The target is a DUF503 domain-containing protein from Chloroflexota.

Target sequence: MPIVSCWLELDLPSRTLKEKRSIVKHIVNRVRQHFNVAAAEMELQDVVGSATLCFVTVSNDYRYAEGLLEQVVAWVERERPDVVIVEYSIEEV

Starting antibody Fv, with heavy (H:) and light (L:) chains each numbered sequentially: VH: QVQLQQSGSELVRPGASVKLSCKASGYTRNLIDAHWVKQRPGQGLEWIGTIGTSSGKIYYDEKFKNKATLTVDTSSSTAFMQLSSLTSEDSAVYFCTRRALDDDDDDIVEYWGQGTLVTVSA VL: QAVVTQESALTTSPGETVTLTCRSSTGAVTTGNFANWVQEKPDHFFTGLIGDTDYRFPGVPARFSGSLIGHKAALTITGAQTEDESVYFCALWIGSHRVFGGGTKLTVL

This is the structural model for those sequences.
Amino acid sequence: MPIVSCWLELDLPSRTLKEKRSIVKHIVNRVRQHFNVAAAEMELQDVVGSATLCFVTVSNDYRYAEGLLEQVVAWVERERPDVVIVEYSIEEV
Amino acid sequence: QVQLQQSGSELVRPGASVKLSCKASGYTRNLIDAHWVKQRPGQGLEWIGTIGTSSGKIYYDEKFKNKATLTVDTSSSTAFMQLSSLTSEDSAVYFCTRRALDDDDDDIVEYWGQGTLVTVSA
Amino acid sequence: QAVVTQESALTTSPGETVTLTCRSSTGAVTTGNFANWVQEKPDHFFTGLIGDTDYRFPGVPARFSGSLIGHKAALTITGAQTEDESVYFCALWIGSHRVFGGGTKLTVL
Repeated sequence: MPIVSCWLELDLPSRTLKEKRSIVKHIVNRVRQHFNVAAAEMELQDVVGSATLCFVTVSNDYRYAEGLLEQVVAWVERERPDVVIVEYSIEEV
Repeated sequence: QVQLQQSGSELVRPGASVKLSCKASGYTRNLIDAHWVKQRPGQGLEWIGTIGTSSGKIYYDEKFKNKATLTVDTSSSTAFMQLSSLTSEDSAVYFCTRRALDDDDDDIVEYWGQGTLVTVSA
Repeated sequence: QAVVTQESALTTSPGETVTLTCRSSTGAVTTGNFANWVQEKPDHFFTGLIGDTDYRFPGVPARFSGSLIGHKAALTITGAQTEDESVYFCALWIGSHRVFGGGTKLTVL
């Protein structure tokens, strides 16, 4: 039952789609490596300066899943200080 | 692909201010951040602060938040650190480090500048 | 004030595997501490080796690897070489502060 998602909206410093892909790939790949989550870019793939990412985890404990996803957001803030987090939301699916 | 050049040595009097620079050359559009680090003679490294290149987000160590001011000029790819109200305890070598994405490989690279010697002398 | 502790000195031989560690006074080191490893050669020549715990920067020899071992960050040199004789610093994010260890002098004989 507890499938929990995090939707993350970003403003990016990229000026080309190539630069954007590099930024998104770095975030998605490193988050997958550090955290027990599935990760993907969900929307705005053709928008150079923005990205919408989704991270998903499953747990029998909603608070644990929420805490894990909060750690993902903190990772983005620390490792990508050039990127602006516009908004994020954590929701049970 | 990126090279960092820090500004030259500084000899200054107590109470003065100094502004150090860290210019990135080469491919500089994917710069992520700049970190500033202090090394006094015979001592280890102290982190001063970090600035995000495009966002301007700044983190300071508590000991330096009233001593150092970090800025970035993105048009010249130069990070700056101003040190104010200098005392003899501020005499050190100051290093700039910067991270960048590699344009073609999605790799993160960490670069170190050569250091700037600051000497505070009456 | 958080303290980051490293071995003050280690000695190894060419071809051997050596592991340097990095401990936090505040608790176990996790990926949330973003361990960073830096090599200092004479005349203040610094080279970044590892970031974000285990990410080897491009151009760094493959014998260098980063990991978490026993609640510490670790730098492992698999098949040490004489040019690896250096001082190695680790840095950890602890809360909103970044803290350097005191450095490990590695001797390769």

All structures and binding changes described here are computed predictions, and none has been checked by experiment.

Problem: H:Ile108, in CDR-H3, rests against target His26. How does H:I108V compare with the starting design, which serves as the reference?

Solution: The mutant is predicted to bind about as well, and the reference stays. Valine still reaches His26, although L:Thr31 loses its contact with target His34. The extra carbon of isoleucine seems to add little.

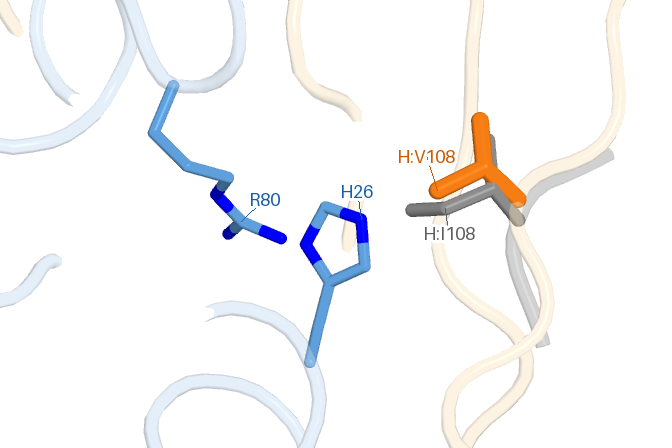
H:I108V is shown with the old side chain in gray, the new one in orange, and target His26 and Arg80 in blue. Each close-up shows one of several predicted models, with close polar atoms joined by dashes; the discussion ignores those that don't recur across predictions.

Problem: What happens when H:I108F replaces the same isoleucine, beside target His26, with an aromatic residue?

Solution: This mutant is predicted to bind far worse and is set aside. It has no reliable pose from which to read contacts. Since isoleucine and valine both fit, the ring may be too bulky for the space.

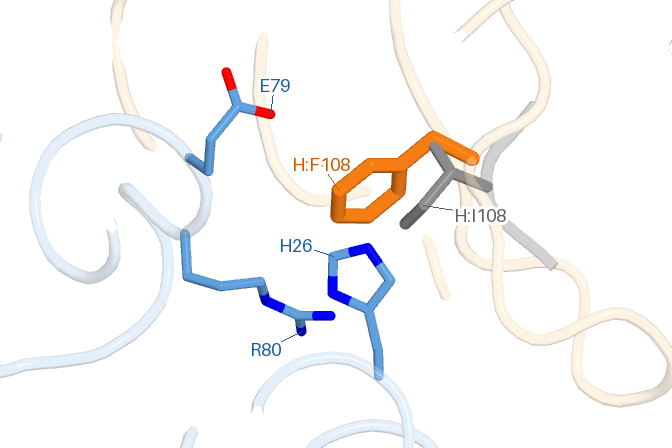
H:I108F appears with target His26, Glu79 and Arg80.

Problem: In CDR-H3, H:Leu101 lies against target Ser22 and Ile23. H:Asp106 touches target Ser22 and Lys25, with a hydrogen bond to the serine and a salt bridge to the lysine. What does H:L101W + H:D106F do?

Solution: Predicted binding is worse, so neither mutation is kept. Both rings touch only Ser22. Elsewhere, H:Arg99 gains a hydrogen bond to the backbone of target Arg78, and H:Ser55 stops packing against target Asp82. Large aromatics probably make a poor trade for the lost packing and polar bonds on this helix, but the effects of the two mutations cannot be separated.

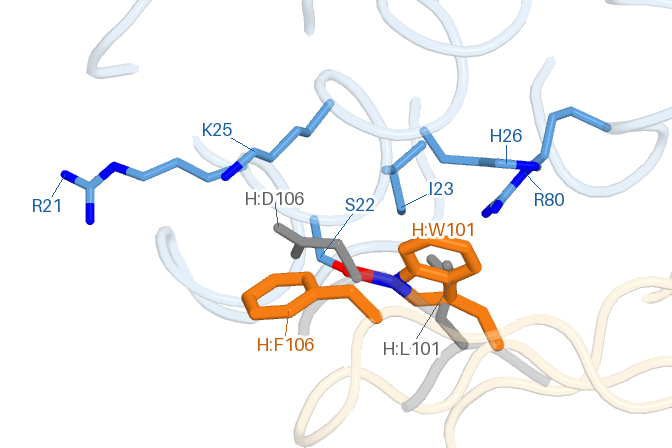
H:L101W + H:D106F is drawn with target residues including Ser22, Ile23 and Lys25.

Problem: H:Ile32, in CDR-H1, sits against the target loop of Arg80, Pro81 and Asp82. How does H:I32T fare?

Solution: It is predicted to bind far worse and is dropped. The complex cannot be modelled with confidence. Threonine is branched like isoleucine but smaller and polar, which suggests that this loop needs a substantial nonpolar surface to lean on.

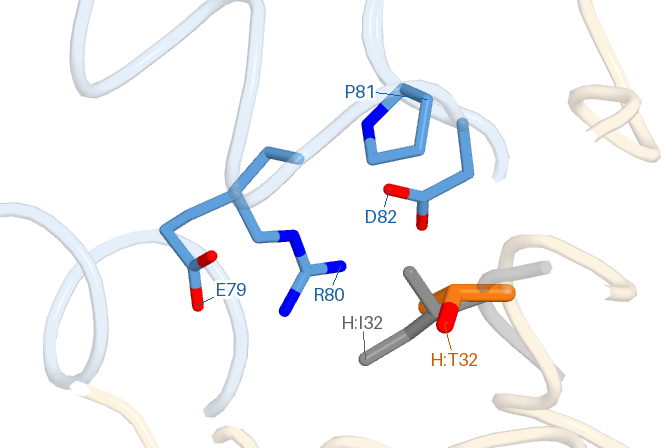
H:I32T is overlaid on the reference pose beside target Glu79, Arg80, Pro81 and Asp82.

Problem: H:Tyr27, also in CDR-H1, makes no lasting contact with the target. What follows when H:Y27F removes its hydroxyl?

Solution: The mutant is predicted to bind better and becomes the reference. Phenylalanine has no steady target contact either, and H:Asp106 stops packing against target Ser22 while keeping its hydrogen bond. The contacts do not explain the gain, though an effect on the shape of CDR-H1 is possible.

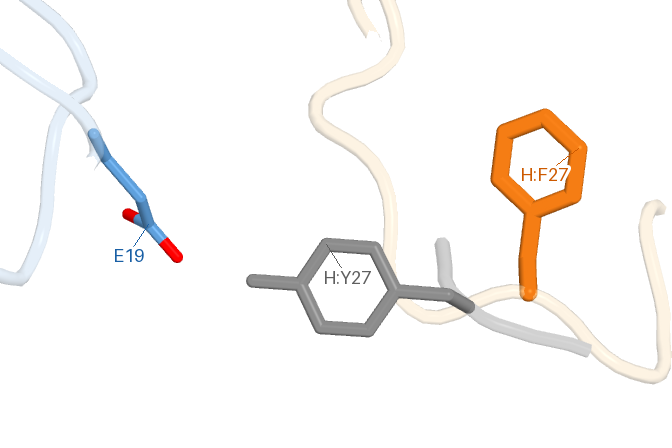
H:Y27F is shown with target Glu19.

Problem: L:Asp52, in CDR-L2, forms a salt bridge and a backbone hydrogen bond with target Arg30. It also touches and hydrogen-bonds to target His34 and Trp75, and lies against the like-charged Glu79. L:Ser96, in CDR-L3, only grazes target Arg78. What is the effect of L:D52G + L:S96H?

Solution: The pair is predicted to bind far worse, leaving the reference in place. No dependable pose emerges. Glycine cannot supply the carboxylate at the centre of that polar network, a plausible cause, although the histidine may contribute.

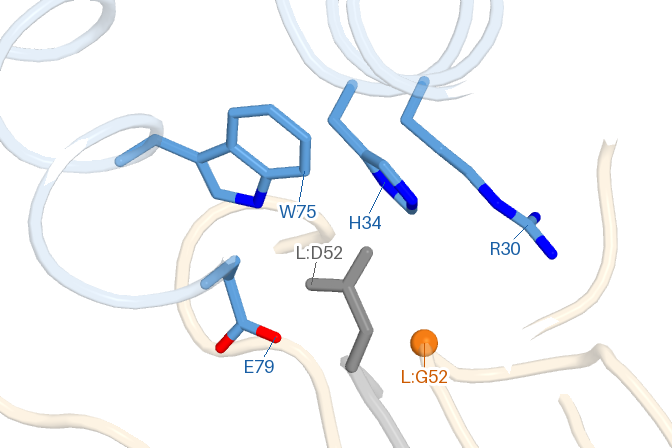
L:D52G appears among target Arg30, His34, Trp75 and Glu79.

Problem: H:Asp106 hydrogen-bonds to target Ser22 and lies against target Lys25 in a salt bridge. What does H:D106P change?

Solution: With proline, the design is predicted to bind worse, so aspartate stays. Proline still touches Lys25, but the hydrogen bond and salt bridge are gone. These polar interactions probably matter, though proline may also constrain the loop unfavorably.

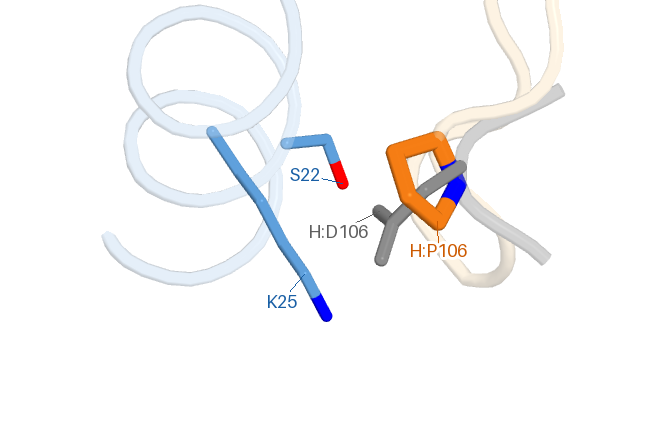
H:D106P is drawn beside target Ser22 and Lys25.

Problem: H:Asn30, in CDR-H1, rests on target Glu19. How does H:N30S compare with the reference?

Solution: Binding is predicted to be worse, and the mutation is not kept. Serine scarcely brushes Glu19. Both side chains are polar and neutral, so the shorter reach is the likely difference.

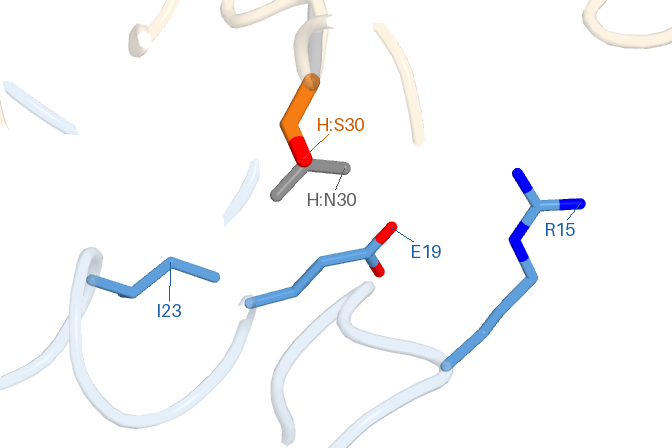
H:N30S is shown with target Arg15, Glu19 and Ile23.

Problem: H:Gly52, in CDR-H2, makes only faint contact with target Pro81 and Asp82, while L:Asp52 sits among target Arg30, His34, Trp75 and Glu79. What comes of H:G52S + L:D52E?

Solution: The mutant is predicted to bind far worse and is discarded. Its placement on the target is uncertain. Glutamate keeps the charge but may carry it too far for the original hydrogen bonds. Alternatively, serine may crowd a spot suited to glycine, and either or both could be responsible.

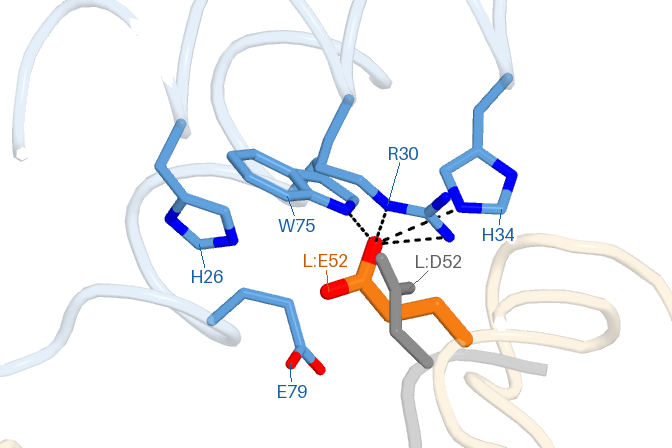
L:D52E appears with target His26, Arg30, His34, Trp75 and Glu79.

Problem: H:Ile32 lies along target Arg80, Pro81 and Asp82. What happens with H:I32P?

Solution: Proline here is predicted to make binding far worse, and isoleucine is retained. There is no trustworthy pose to inspect. Proline restricts the backbone and, like threonine, offers less outward nonpolar bulk. Together the two mutants suggest that the size and shape of isoleucine matter.

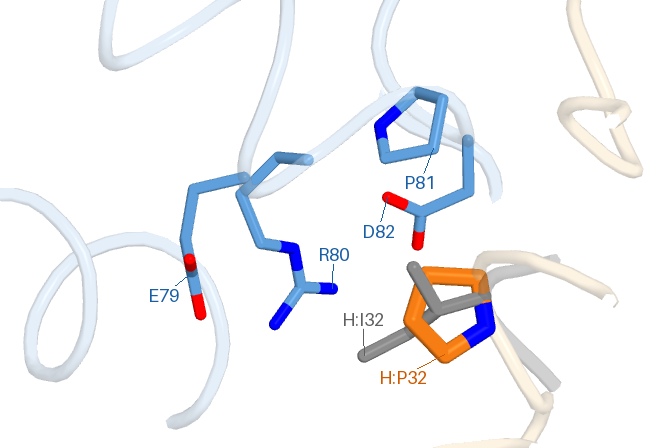
H:I32P is drawn with target Glu79, Arg80, Pro81 and Asp82.

Problem: L:Phe34, in CDR-L1, contacts target Trp75, Arg78 and Glu79, and L:Trp93, in CDR-L3, lies against the same Arg78. How does L:F34W + L:W93H perform?

Solution: It is predicted to bind worse, so the reference holds. L:Trp34 touches only Glu79, while L:His93 still meets Arg78. Packing is also lost between H:Asn30 and target Glu19, L:Asp52 and target Glu79, and L:Tyr55 and target Arg30, and H:Arg29 comes near the like-charged target Arg15. Such scattered changes suggest that the altered rings together shift how the antibody sits.

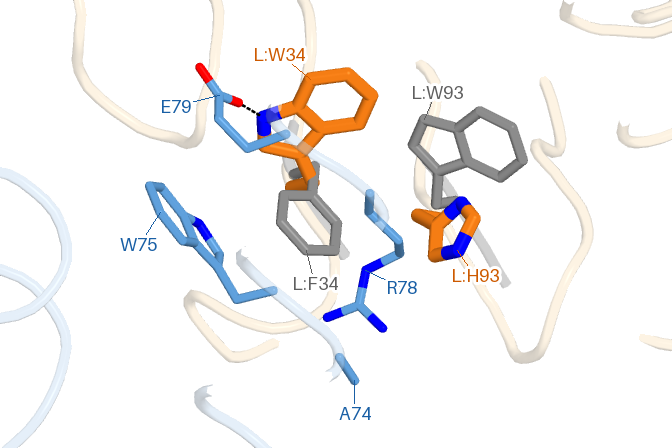
L:F34W + L:W93H is shown with target Ala74, Trp75, Arg78 and Glu79.

Problem: H:Arg99, in CDR-H3, forms a salt bridge with target Glu79 and hydrogen-bonds to its backbone. What does H:R99P do?

Solution: The mutant is predicted to bind far worse and goes no further. No bound arrangement is modelled reliably. Proline has neither a positive charge nor a hydrogen-bond donor, so it presumably gives up the hold on Glu79, and it may also distort the base of the loop.

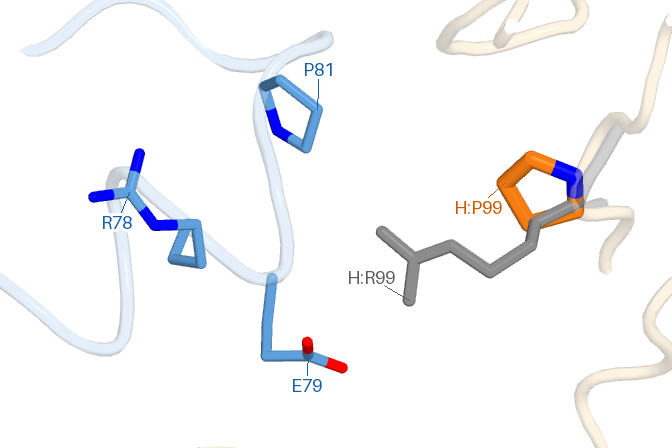
H:R99P is overlaid on the reference pose with target Arg78, Glu79 and Pro81.

Problem: H:Ser55, in CDR-H2, hydrogen-bonds to the backbone of target Pro81 and touches target Asp82. L:Ser96 hardly reaches target Arg78. What is the result of H:S55T + L:S96D?

Solution: This pair is predicted to bind better, and both mutations join H:Y27F in the reference. H:Thr55 keeps the contacts of serine and adds packing against target Val83, while L:Asp96 forms a salt bridge with Arg78. The added methyl and the complementary charge could each help, but neither is tested alone.

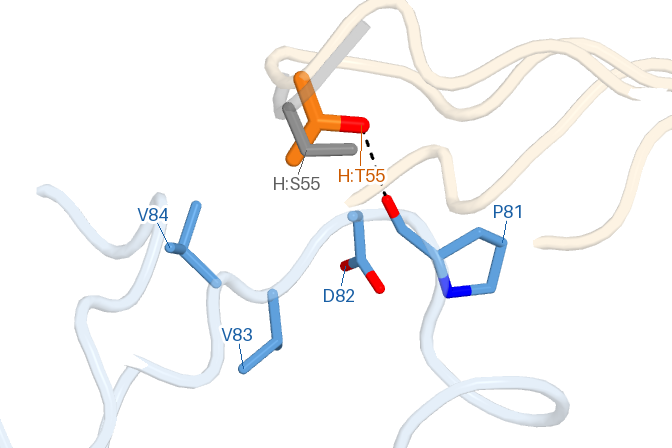
H:S55T appears beside target Pro81, Asp82, Val83 and Val84.

Problem: L:Asp52 pairs with target Arg30, next to target His34, Trp75 and Glu79, and L:Asp96 now pairs with target Arg78. How does L:D52R + L:D96Q compare?

Solution: Predicted binding is far worse, so both aspartates remain. The pose is too uncertain to assign contacts. Arginine might suit Glu79, but it is much longer than aspartate and would face the positive Arg30, while neutral glutamine cannot form a salt bridge with Arg78. Both changes may carry a cost.

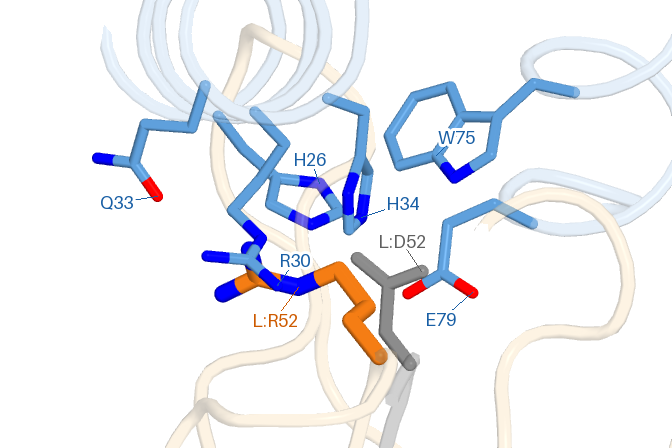
L:D52R is overlaid on the reference pose among target residues including Arg30, His34, Trp75 and Glu79.

Problem: L:Thr31, in CDR-L1, touches target His34. What is the effect of L:T31I?

Solution: The mutant is predicted to bind better and takes over as the reference. Isoleucine touches the same histidine, so no new partner accounts for the gain. Its larger nonpolar surface may simply fit the ring more closely.

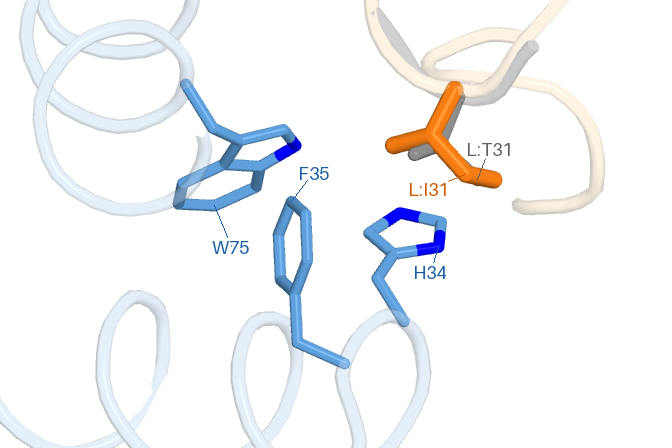
L:T31I is drawn with target His34, Phe35 and Trp75.

Problem: H:Thr53, in CDR-H2, has only a glancing contact with target Asp82. What does H:T53L bring?

Solution: Predicted binding is essentially unchanged, and threonine is kept. Leucine merely skims target Pro81 and Asp82, so this side chain probably contributes little to the interface.

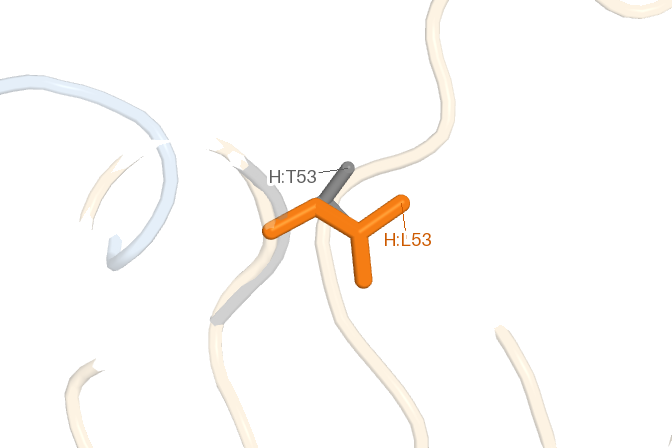
H:T53L is shown with no target residue near enough to be drawn.

The best design overall carries H:Y27F + H:S55T + L:T31I + L:S96D. It is predicted to bind far better than the starting design, and its interface is modelled with confidence.

Final sequence: VH: QVQLQQSGSELVRPGASVKLSCKASGFTRNLIDAHWVKQRPGQGLEWIGTIGTSTGKIYYDEKFKNKATLTVDTSSSTAFMQLSSLTSEDSAVYFCTRRALDDDDDDIVEYWGQGTLVTVSA VL: QAVVTQESALTTSPGETVTLTCRSSTGAVTIGNFANWVQEKPDHFFTGLIGDTDYRFPGVPARFSGSLIGHKAALTITGAQTEDESVYFCALWIGDHRVFGGGTKLTVL

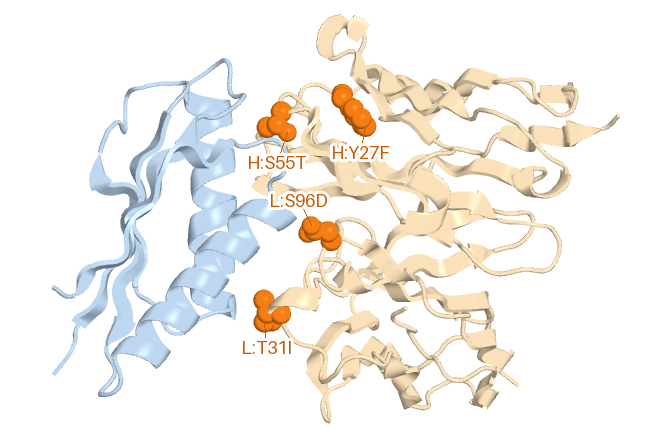
The whole final complex shows the target in pale blue, the binder in pale orange, and the side chains that differ from the start as orange spheres.

Against this target, the predictions favor matched charges around closely fitted nonpolar side chains. Acidic residues should face the target's basic ones: H:Asp106 at Lys25, L:Asp52 at Arg30 and L:Asp96 at Arg78, although the two light-chain positions are changed only alongside others. H:Arg99 supplies the opposite pairing, with target Glu79.

For packing, the predictions favor H:Ile32 on the target loop from Arg80 to Asp82, isoleucine or valine at H:108 beside target His26, and L:Ile31 at target His34. H:Asn30 suits target Glu19 better than serine does. Paired mutations support keeping H:Leu101, L:Phe34 and L:Trp93, and using H:Thr55 to hydrogen-bond to the backbone of target Pro81. H:Phe27 is preferred without any steady target contact.

The changes to avoid are aromatic bulk at the tested CDR-H3 sites, proline in place of contacting side chains, a smaller polar residue at H:32, and combinations that replace L:Asp52, even when its charge is preserved.